# Side-chain swaps in a minibinder against a GCN5 family acetyltransferase

The target is a GCN5 family acetyltransferase from Pseudomonadota.

Target sequence: MPLTVPQALEASHVLDGFDCGKPSLDDWLARHARQAQASGSAKTYVVCDGPRIVGYYSLTVGQIDTLEAPDRIRKGMGAYPIPVVILARMAVARQDQGRGIGVGLLQDAIRRTLVIAEQAGVRALLTHPIDEDASRFYLRFGFAASPAREQQLLLLLKDARRLLVAPPSAGGRTL

Starting binder sequence: QHNLIEGFDDNGNKEFQLKNAKELKKITAARYDRLKKAGTEDAKLIMEFLSMFYKNYDAIEKELQ

Predicted starting complex, target first:
């Protein structure tokens, strides 16, 4: 049975029972995602197998302090922050892990960030990995540690488009 | 070039003087009106996130004052 493409969370989606092995991510989807969607504080996208959610990610917004930006960007800005899109959460159901769903979620998040960046001046997609496995996953996709904050990874959008059209050379994954 | 951080070109050079949040809100509002008229799915996505950026920037500006 084919999985859905990632789609915006809607009232009809069944959130209970999602289990990715990380209680904080399970709990956030079950208890907070729908309210965040309604308030616009974060947007959640889901992949489904029939009625069951098999994976999700959420996007929100933030900024980089001018002191953390490259000198060319900081010149003449004063206190102006640099807007970023934040990949706040990403999870795949435990029983569906190892099927390339995480790669598909990340690629979709990058695609949406590039659309937003066309009009919003966004220069990076930012994430704070939940653990070392997540960190290694993002690093394989061209994310890099922030010079100012080791727990923060950035993907510069100038180079991100190639991640949507070319498979990874070291044994690519598909959805 | 229609973005919340006006004054940066593709090379990152600043093209305008420092402006307060009110000026950014005006630029965002004009972009918002054009996107609303376009009505595409991409326009809808962009409008949602411009609204998020506006609210986020306004909160940060208040903290800096």
């Amino acid at each position: 049975m084919p999985l859905t493409v990632p789609q915006a969370l809607e009232a009809s989606h069944v959130l209970d029972g999602f289990d990715c092995g990380k209680p904080s991510l399970d709990d956030w989807l079950a208890r907070h995602a729908r309210q965040a969607q309604a308030s616009g504080s974060a947007k959640t996208y889901v992949v489904c197998d029939g009625p069951r959610i098999v994976g999700y990610y959420s996007l929100t917004v933030g900024q980089i302090d001018t002191l953390e930006a490259p000198d060319r960007i900081r010149k003449g800005m004063g206190a102006y922050p640099i807007p970023v899109v934040i990949l706040a959460r990403m999870a795949v159901a435990r029983q569906d892990q190892g099927r390339g769903i995480g790669v598909g979620l990340l690629q979709d998040a990058i695609r949406r960030t590039l659309v937003i960046a066309e009009q919003a001046g966004v220069r990076a997609l930012l994430t704070h990995p939940i653990d070392e496995d997540a960190s290694r996953f993002y690093l394989r996709f061209g994310f890099a540690a922030s010079p100012a904050r080791e727990q923060q990874l950035l993907l510069l959008l100038k180079d991100a488009r190639r991640l949507l059209v070319a498979p990874p050379s070291a044994g690519g994954r598909t959805l | 070039q229609h973005n919340l951080i006006e004054g940066f070109d593709d090379n990152g050079n600043k093209e305008f003087q420092l402006k307060n949040a009110k000026e950014l809100k005006k630029i965002t509002a004009a972009r918002y009106d054009r996107l609303k008229k376009a009505g595409t799915e991409d326009a809808k996505l962009i409008m949602e996130f411009l609204s998020m950026f506006y609210k986020n920037y306004d909160a940060i500006e208040k903290e800096l004052q």

Every structure and binding effect described here is predicted by computation rather than measured.

## 1. Candidate L18K

Carrying L18K, the binder is predicted to bind the target less readily. L18, in the binder's first helix, has no stable contact with the target, yet the lysine variant cannot be placed reliably, so the contacts do not explain the loss. The starting design remains the parent, the best design so far, against which each candidate is compared.

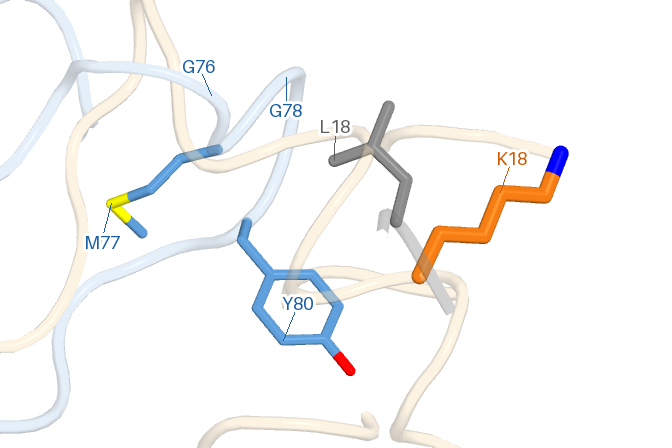
L18K is overlaid on the parent's pose, with the old side chain gray, the new one orange and target residues G76, M77, G78 and Y80 blue. Only one of the repeated predictions is pictured each time, with dashes for its possible hydrogen bonds; the discussion ignores those that don't recur across predictions.

## 2. Candidate I5R+N11G

Following I5R+N11G, the complex shows greatly improved predicted binding. Both swaps lie in the binder's N-terminal loop. I5 grazes target Y80 and P81, whereas R5 grazes target Q63; position 11 makes no lasting contact either way.

The binder repositions: its N20 meets target Y80, and its R31 replaces its F53 against target A120, hydrogen-bonding to that backbone. The benefit may come from this rearrangement, though neither swap can be credited alone. This candidate becomes the parent.

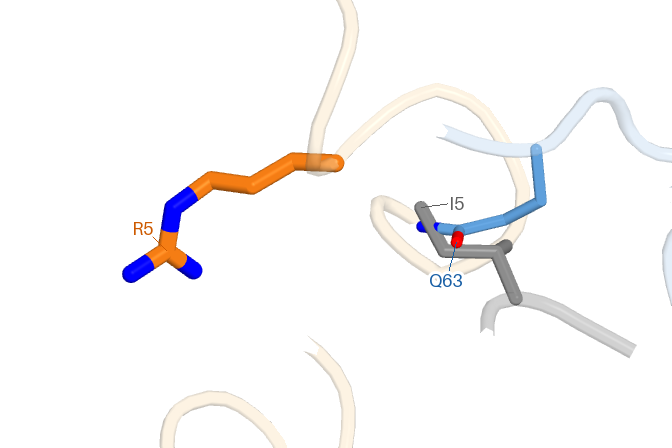
I5R is shown near target Q63, with the old binder overlaid on the new pose.

## 3. Candidate N20G

With N20G, the modelled binder appears to bind more tightly. N20, in the first helix, rests against target Y80 and P81, while glycine only brushes Y80 and the pose changes. Removing a polar amide from these largely nonpolar rings may be worth the lost contact. The swap is carried forward.

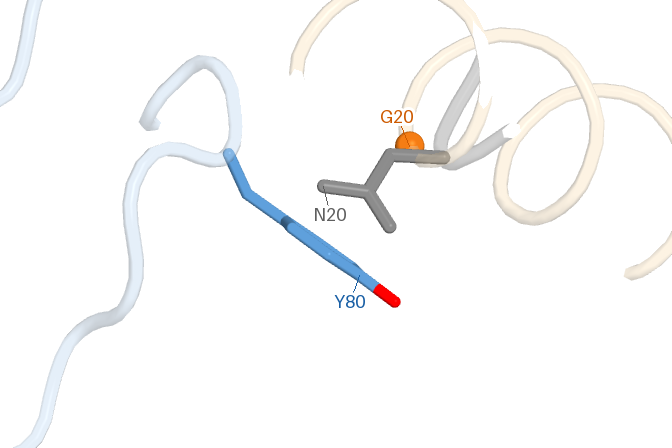
N20G is shown beside target Y80, with the old binder overlaid on the new pose.

## 4. Candidate R31E+F53K

The predicted binding verdict on R31E+F53K is much worse. In the parent, first-helix R31 lies against target Q119 and hydrogen-bonds to its backbone, while second-helix F53 sits among target V61, P83, V84, A120 and V122. The variant has no dependable pose. Glutamate cannot donate arginine's hydrogen bond, and lysine brings charge to a hydrophobic patch, so either could be responsible. Neither is kept.

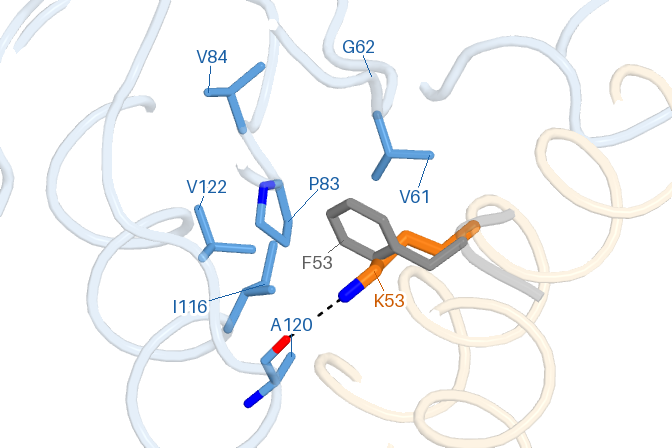
F53K is shown among target V61, P83, V84, A120 and V122.

## 5. Candidate Q17L+G20I

The Q17L+G20I variant is predicted to be a severely impaired binder. In the first helix, L17 gives up glutamine's light contact with target D65 and P81. I20 gains packing against target Y80 and P81, but binder F53 loses target V84. Added bulk may disturb the fit elsewhere, although the two swaps cannot be separated. The parent stands.

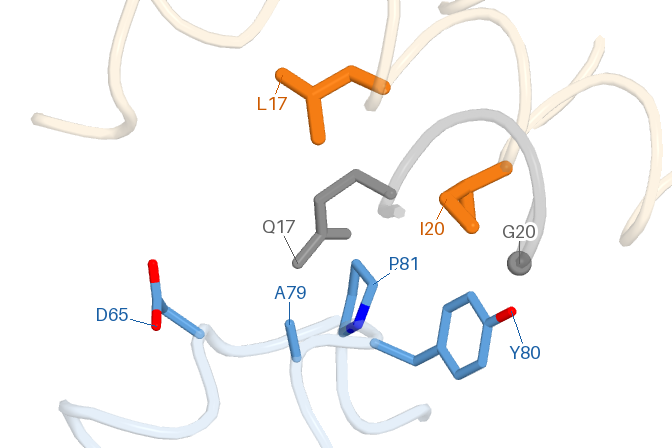
Q17L+G20I is shown with target D65, A79, Y80 and P81.

## 6. Candidate Q17Y+M52V

Relative to the parent, Q17Y+M52V is expected to be highly detrimental to binding. Binder Q17 only skims the target, but second-helix M52 lies across target G40, A42, T60 and V61. No trustworthy pose emerges. Short, branched valine may lack methionine's reach, though the tyrosine could also contribute. Both swaps are dropped.

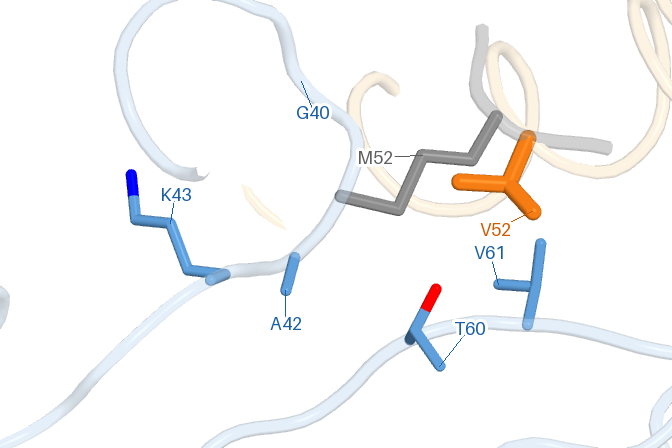
M52V is overlaid on the parent's pose beside target G40, A42, K43, T60 and V61.

## 7. Candidate M52W

Carrying M52W, the binder is predicted to bind far less readily. Its placement is again uncertain, and this time position 52 is isolated. Tryptophan is hydrophobic but broad and rigid, which suggests that the surface around target A42 and V61 needs a slender, flexible chain. The parent keeps M52.

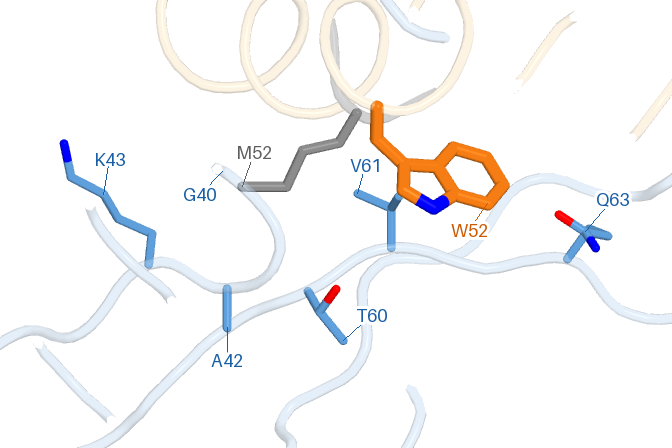
M52W is overlaid on the parent's pose near target G40, A42, T60, V61 and Q63.

## 8. Candidate I46V

Following I46V, the complex shows essentially unchanged predicted binding. Both side chains at this second-helix position press against target V115 and Q119, although the pose moves and binder F16 leaves target A79. Isoleucine's extra carbon seems dispensable, but with no clear gain the parent is retained.

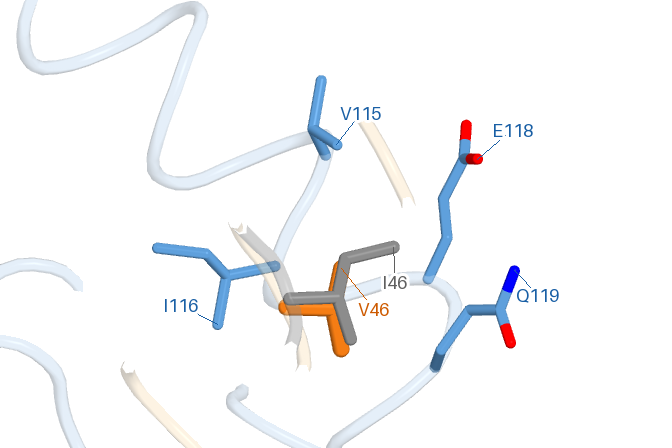
I46V is shown with target V115, I116, E118 and Q119.

## 9. Candidate F53V+N56V

With F53V+N56V, the modelled binder appears to bind much less tightly. The parent's F53 covers the patch around target V61 and P83; its N56, one helical turn along, touches target V61 and hydrogen-bonds to target Q63. Valine offers neither a ring nor an amide, and either loss might explain why the variant finds no reliable placement. It is set aside.

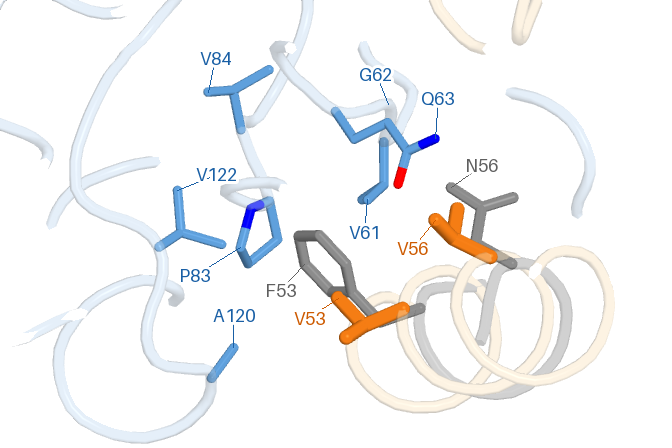
F53V+N56V is shown with target V61, Q63, P83, V84, A120 and V122.

## 10. Candidate I46L+M52Q

For I46L+M52Q, the computed verdict is sharply worsened binding. The pose is too uncertain to supply new contacts. Leucine changes the branching beside target V115 and Q119, while glutamine puts a polar amide where methionine meets target A42 and V61. Similar length may be insufficient at binder position 52, but this pair cannot establish that. The parent is unchanged.

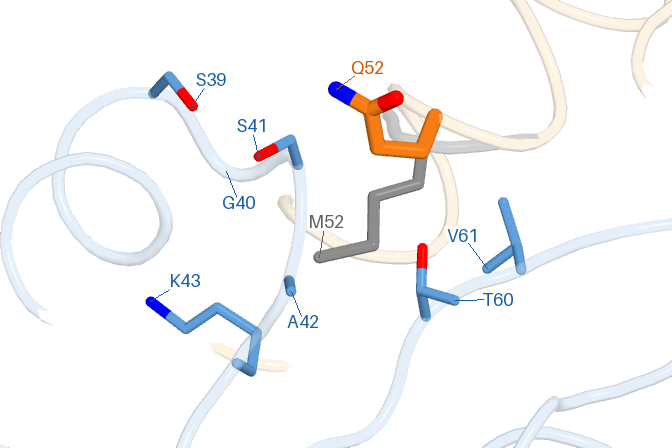
M52Q is shown with target G40, A42, K43, T60 and V61.

## 11. Candidate R31K+D42S

The R31K+D42S variant is predicted to be a far poorer binder. K31 preserves arginine's packing and hydrogen bond with target Q119, while S42, in the second helix, keeps only a trace of aspartate's contact with target V115. The binder shifts, its F53 losing target V84 and its N56 losing the bond to target Q63. Modest swaps can apparently unsettle distant contacts, and neither is adopted.

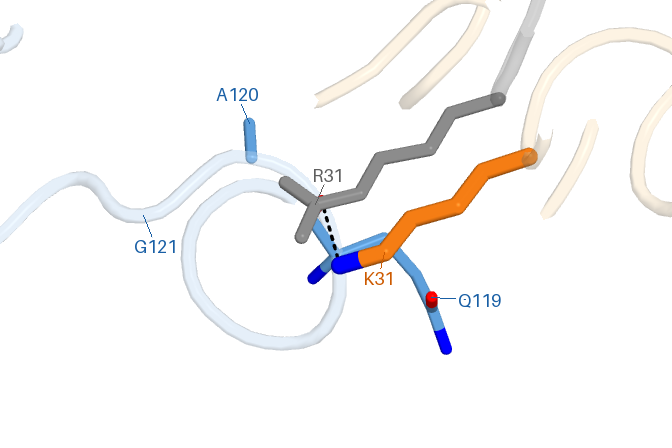
R31K is shown with target Q119, A120 and G121.

## 12. Candidate F53L+Y57L

F53L+Y57L is expected to be detrimental to binding relative to the parent. In the second helix, L53 retains target V61 and P83 but misses V84, A120 and V122, and position 57 trades a faint contact with target P83 for one with Q63.

In the altered pose, binder M52 gains target S41, but binder F16 leaves target A79 and Y80, and binder R31 loses its bond to target Q119. Leucine plausibly underfills the phenylalanine site, though Y57L may share the blame. The parent stays.

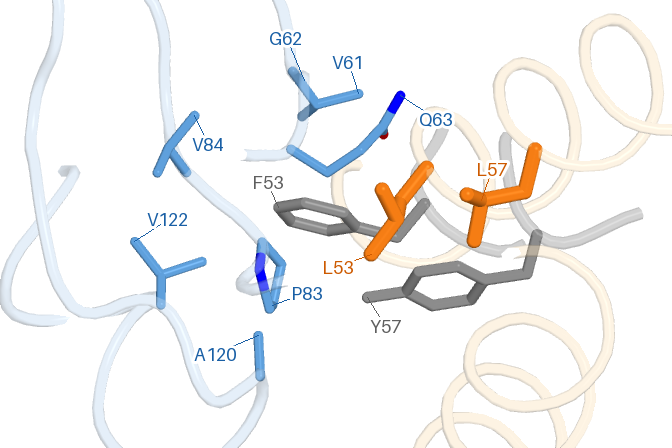
F53L+Y57L is shown with target V61, Q63, P83, V84, A120 and V122.

## 13. Candidate F16V+G20V

Carrying F16V+G20V, the binder is predicted to bind more readily. In the first helix, V16 surrenders phenylalanine's contacts with target A79 and Y80, while V20 settles against Y80. The pose adjusts and the binder's loop engages: H2 meets target I86, and the backbones of L4 and E6 hydrogen-bond to target Q63.

Trimming position 16 may make room for bulk at 20, which would fit the poor result of Q17L+G20I with F16 present. Neither swap is tested alone, and both pass into the new parent.

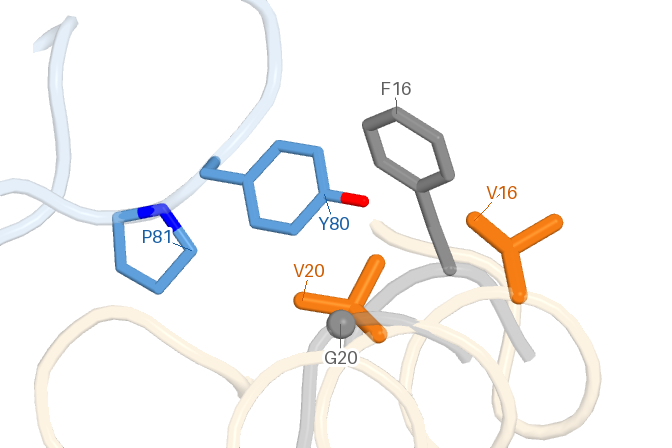
F16V+G20V is shown near target Y80 and P81, with the old binder overlaid on the new pose.

## 14. Candidate D10L

Following D10L, the complex shows improved predicted binding. Binder loop residue D10 has no persistent contact, whereas L10 rests on target P81 and hydrogen-bonds through its backbone to target D65. Binder G7 gains a backbone-to-backbone bond with D65, and binder N56 switches its bond from target Q63 to the backbone of target V61. Exchanging a negative charge for a hydrophobic chain probably helps the loop approach an aspartate and a proline. This candidate becomes the parent.

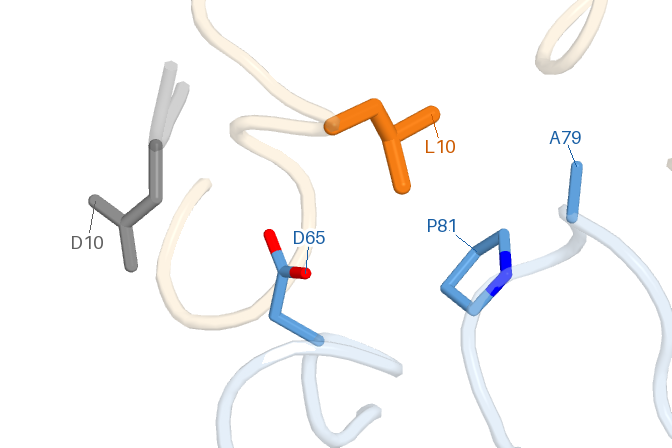
D10L is shown near target D65, A79 and P81, with the old binder overlaid on the new pose.

## 15. Candidate E48V

With E48V, the modelled binder appears to bind less tightly. Second-helix E48 lies along target K43 and forms a salt bridge with it; valine hardly reaches that lysine. Binder N56 also returns its hydrogen bond from target V61 to Q63. The missing charge pair is the likeliest cause, and E48 is retained.

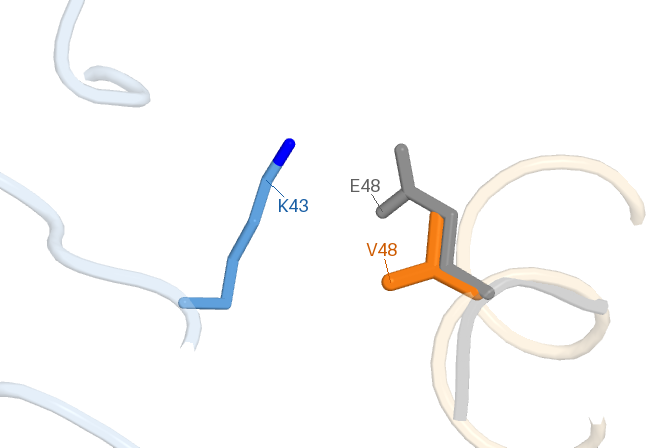
E48V is shown beside target K43.

## 16. Candidate I46V

The predicted binding verdict on I46V, now made in the current parent, is steady. Valine preserves isoleucine's contacts with target V115 and Q119, suggesting again that either branched side chain covers this spot adequately. The parent keeps I46.

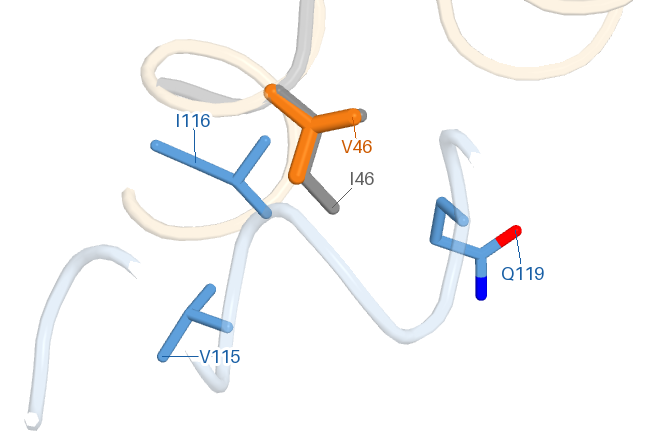
I46V is shown with target V115, I116 and Q119.

## 17. Candidate G7K

The G7K variant is predicted to be an impaired binder. The loop glycine's backbone bond with target D65 gives way to glancing contacts with target Q63 and D65. Binder L4 loses its bond to Q63, and binder N56 switches from target V61 to Q63. Glycine may permit a backbone shape that lysine disfavors, and it stays in the parent.

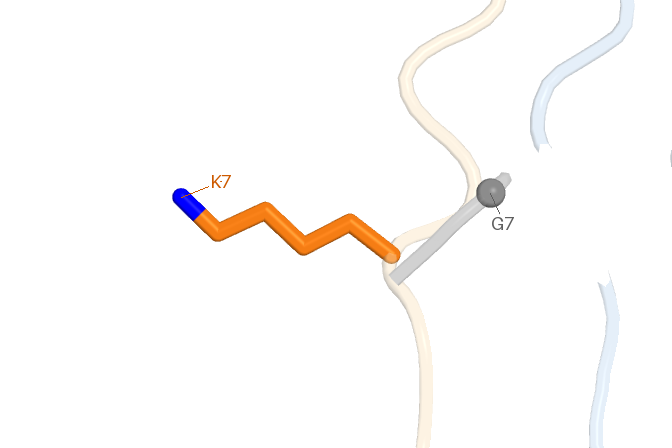
G7K is shown with the old binder overlaid on the new pose and no target residue near enough to draw.

## 18. Candidate E6Y

Relative to the parent, E6Y is expected to be strongly detrimental to binding. Loop residue E6 forms a salt bridge with target R149 and bonds through its backbone to target Q63; tyrosine merely skims target Q63, D65 and E68. Binder L4 and G7 lose their backbone bonds too, although binder Y57 gains contact with Q63. The charge pair probably holds the loop in register. The swap is not kept.

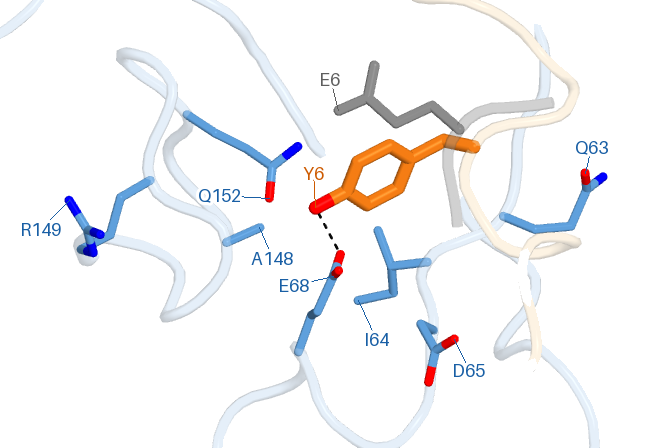
E6Y is shown with target Q63, D65, E68, R149 and Q152.

## The resulting design

Candidate 14 is the best overall, differing from the start by I5R+D10L+N11G+F16V+N20V. Its predicted binding is far better than the starting design's, and its interface is modelled with confidence.

Final binder sequence: QHNLREGFDLGGNKEVQLKVAKELKKITAARYDRLKKAGTEDAKLIMEFLSMFYKNYDAIEKELQ

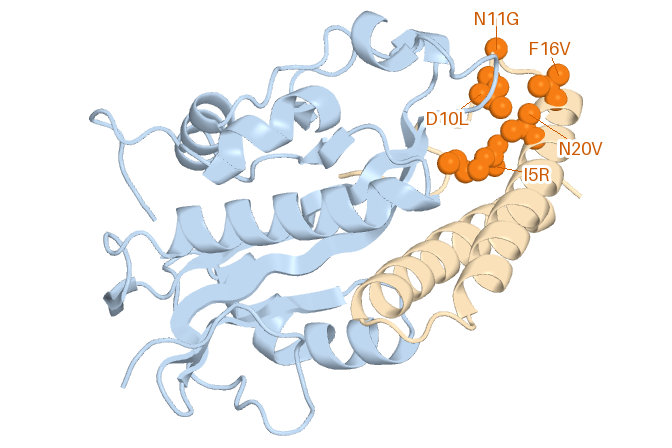
The final complex shows the target in pale blue and the binder in pale orange, with side chains that differ from the start as orange spheres.

## What the predictions favor

The predictions favor a hydrophobic face on the binder's second helix, where L45, I46, F49, L50, M52 and F53 cover the target around V61, V115, I116 and A120. Position 46 accepts isoleucine or valine, but every candidate replacing flexible M52 or aromatic F53 fares worse, although only M52W is tested alone. At the edges, the favored binder has acidic E48 opposite target K43 and a hydrogen-bonding amide at 56.

In the first helix, they favor valines at 16 and 20 together, with V20 against target Y80 and P81, and R31 reaching the target backbone near A120. In the loop, they favor E6 for target R149, glycine at 7 and hydrophobic L10 for target P81, supporting backbone bonds to target Q63 and D65.

The changes to avoid are removing either salt bridge, putting tryptophan at binder position 52 and placing lysine at 7 or 18. On the less direct evidence of paired swaps, the predictions also disfavor smaller or polar side chains at 52 and 53.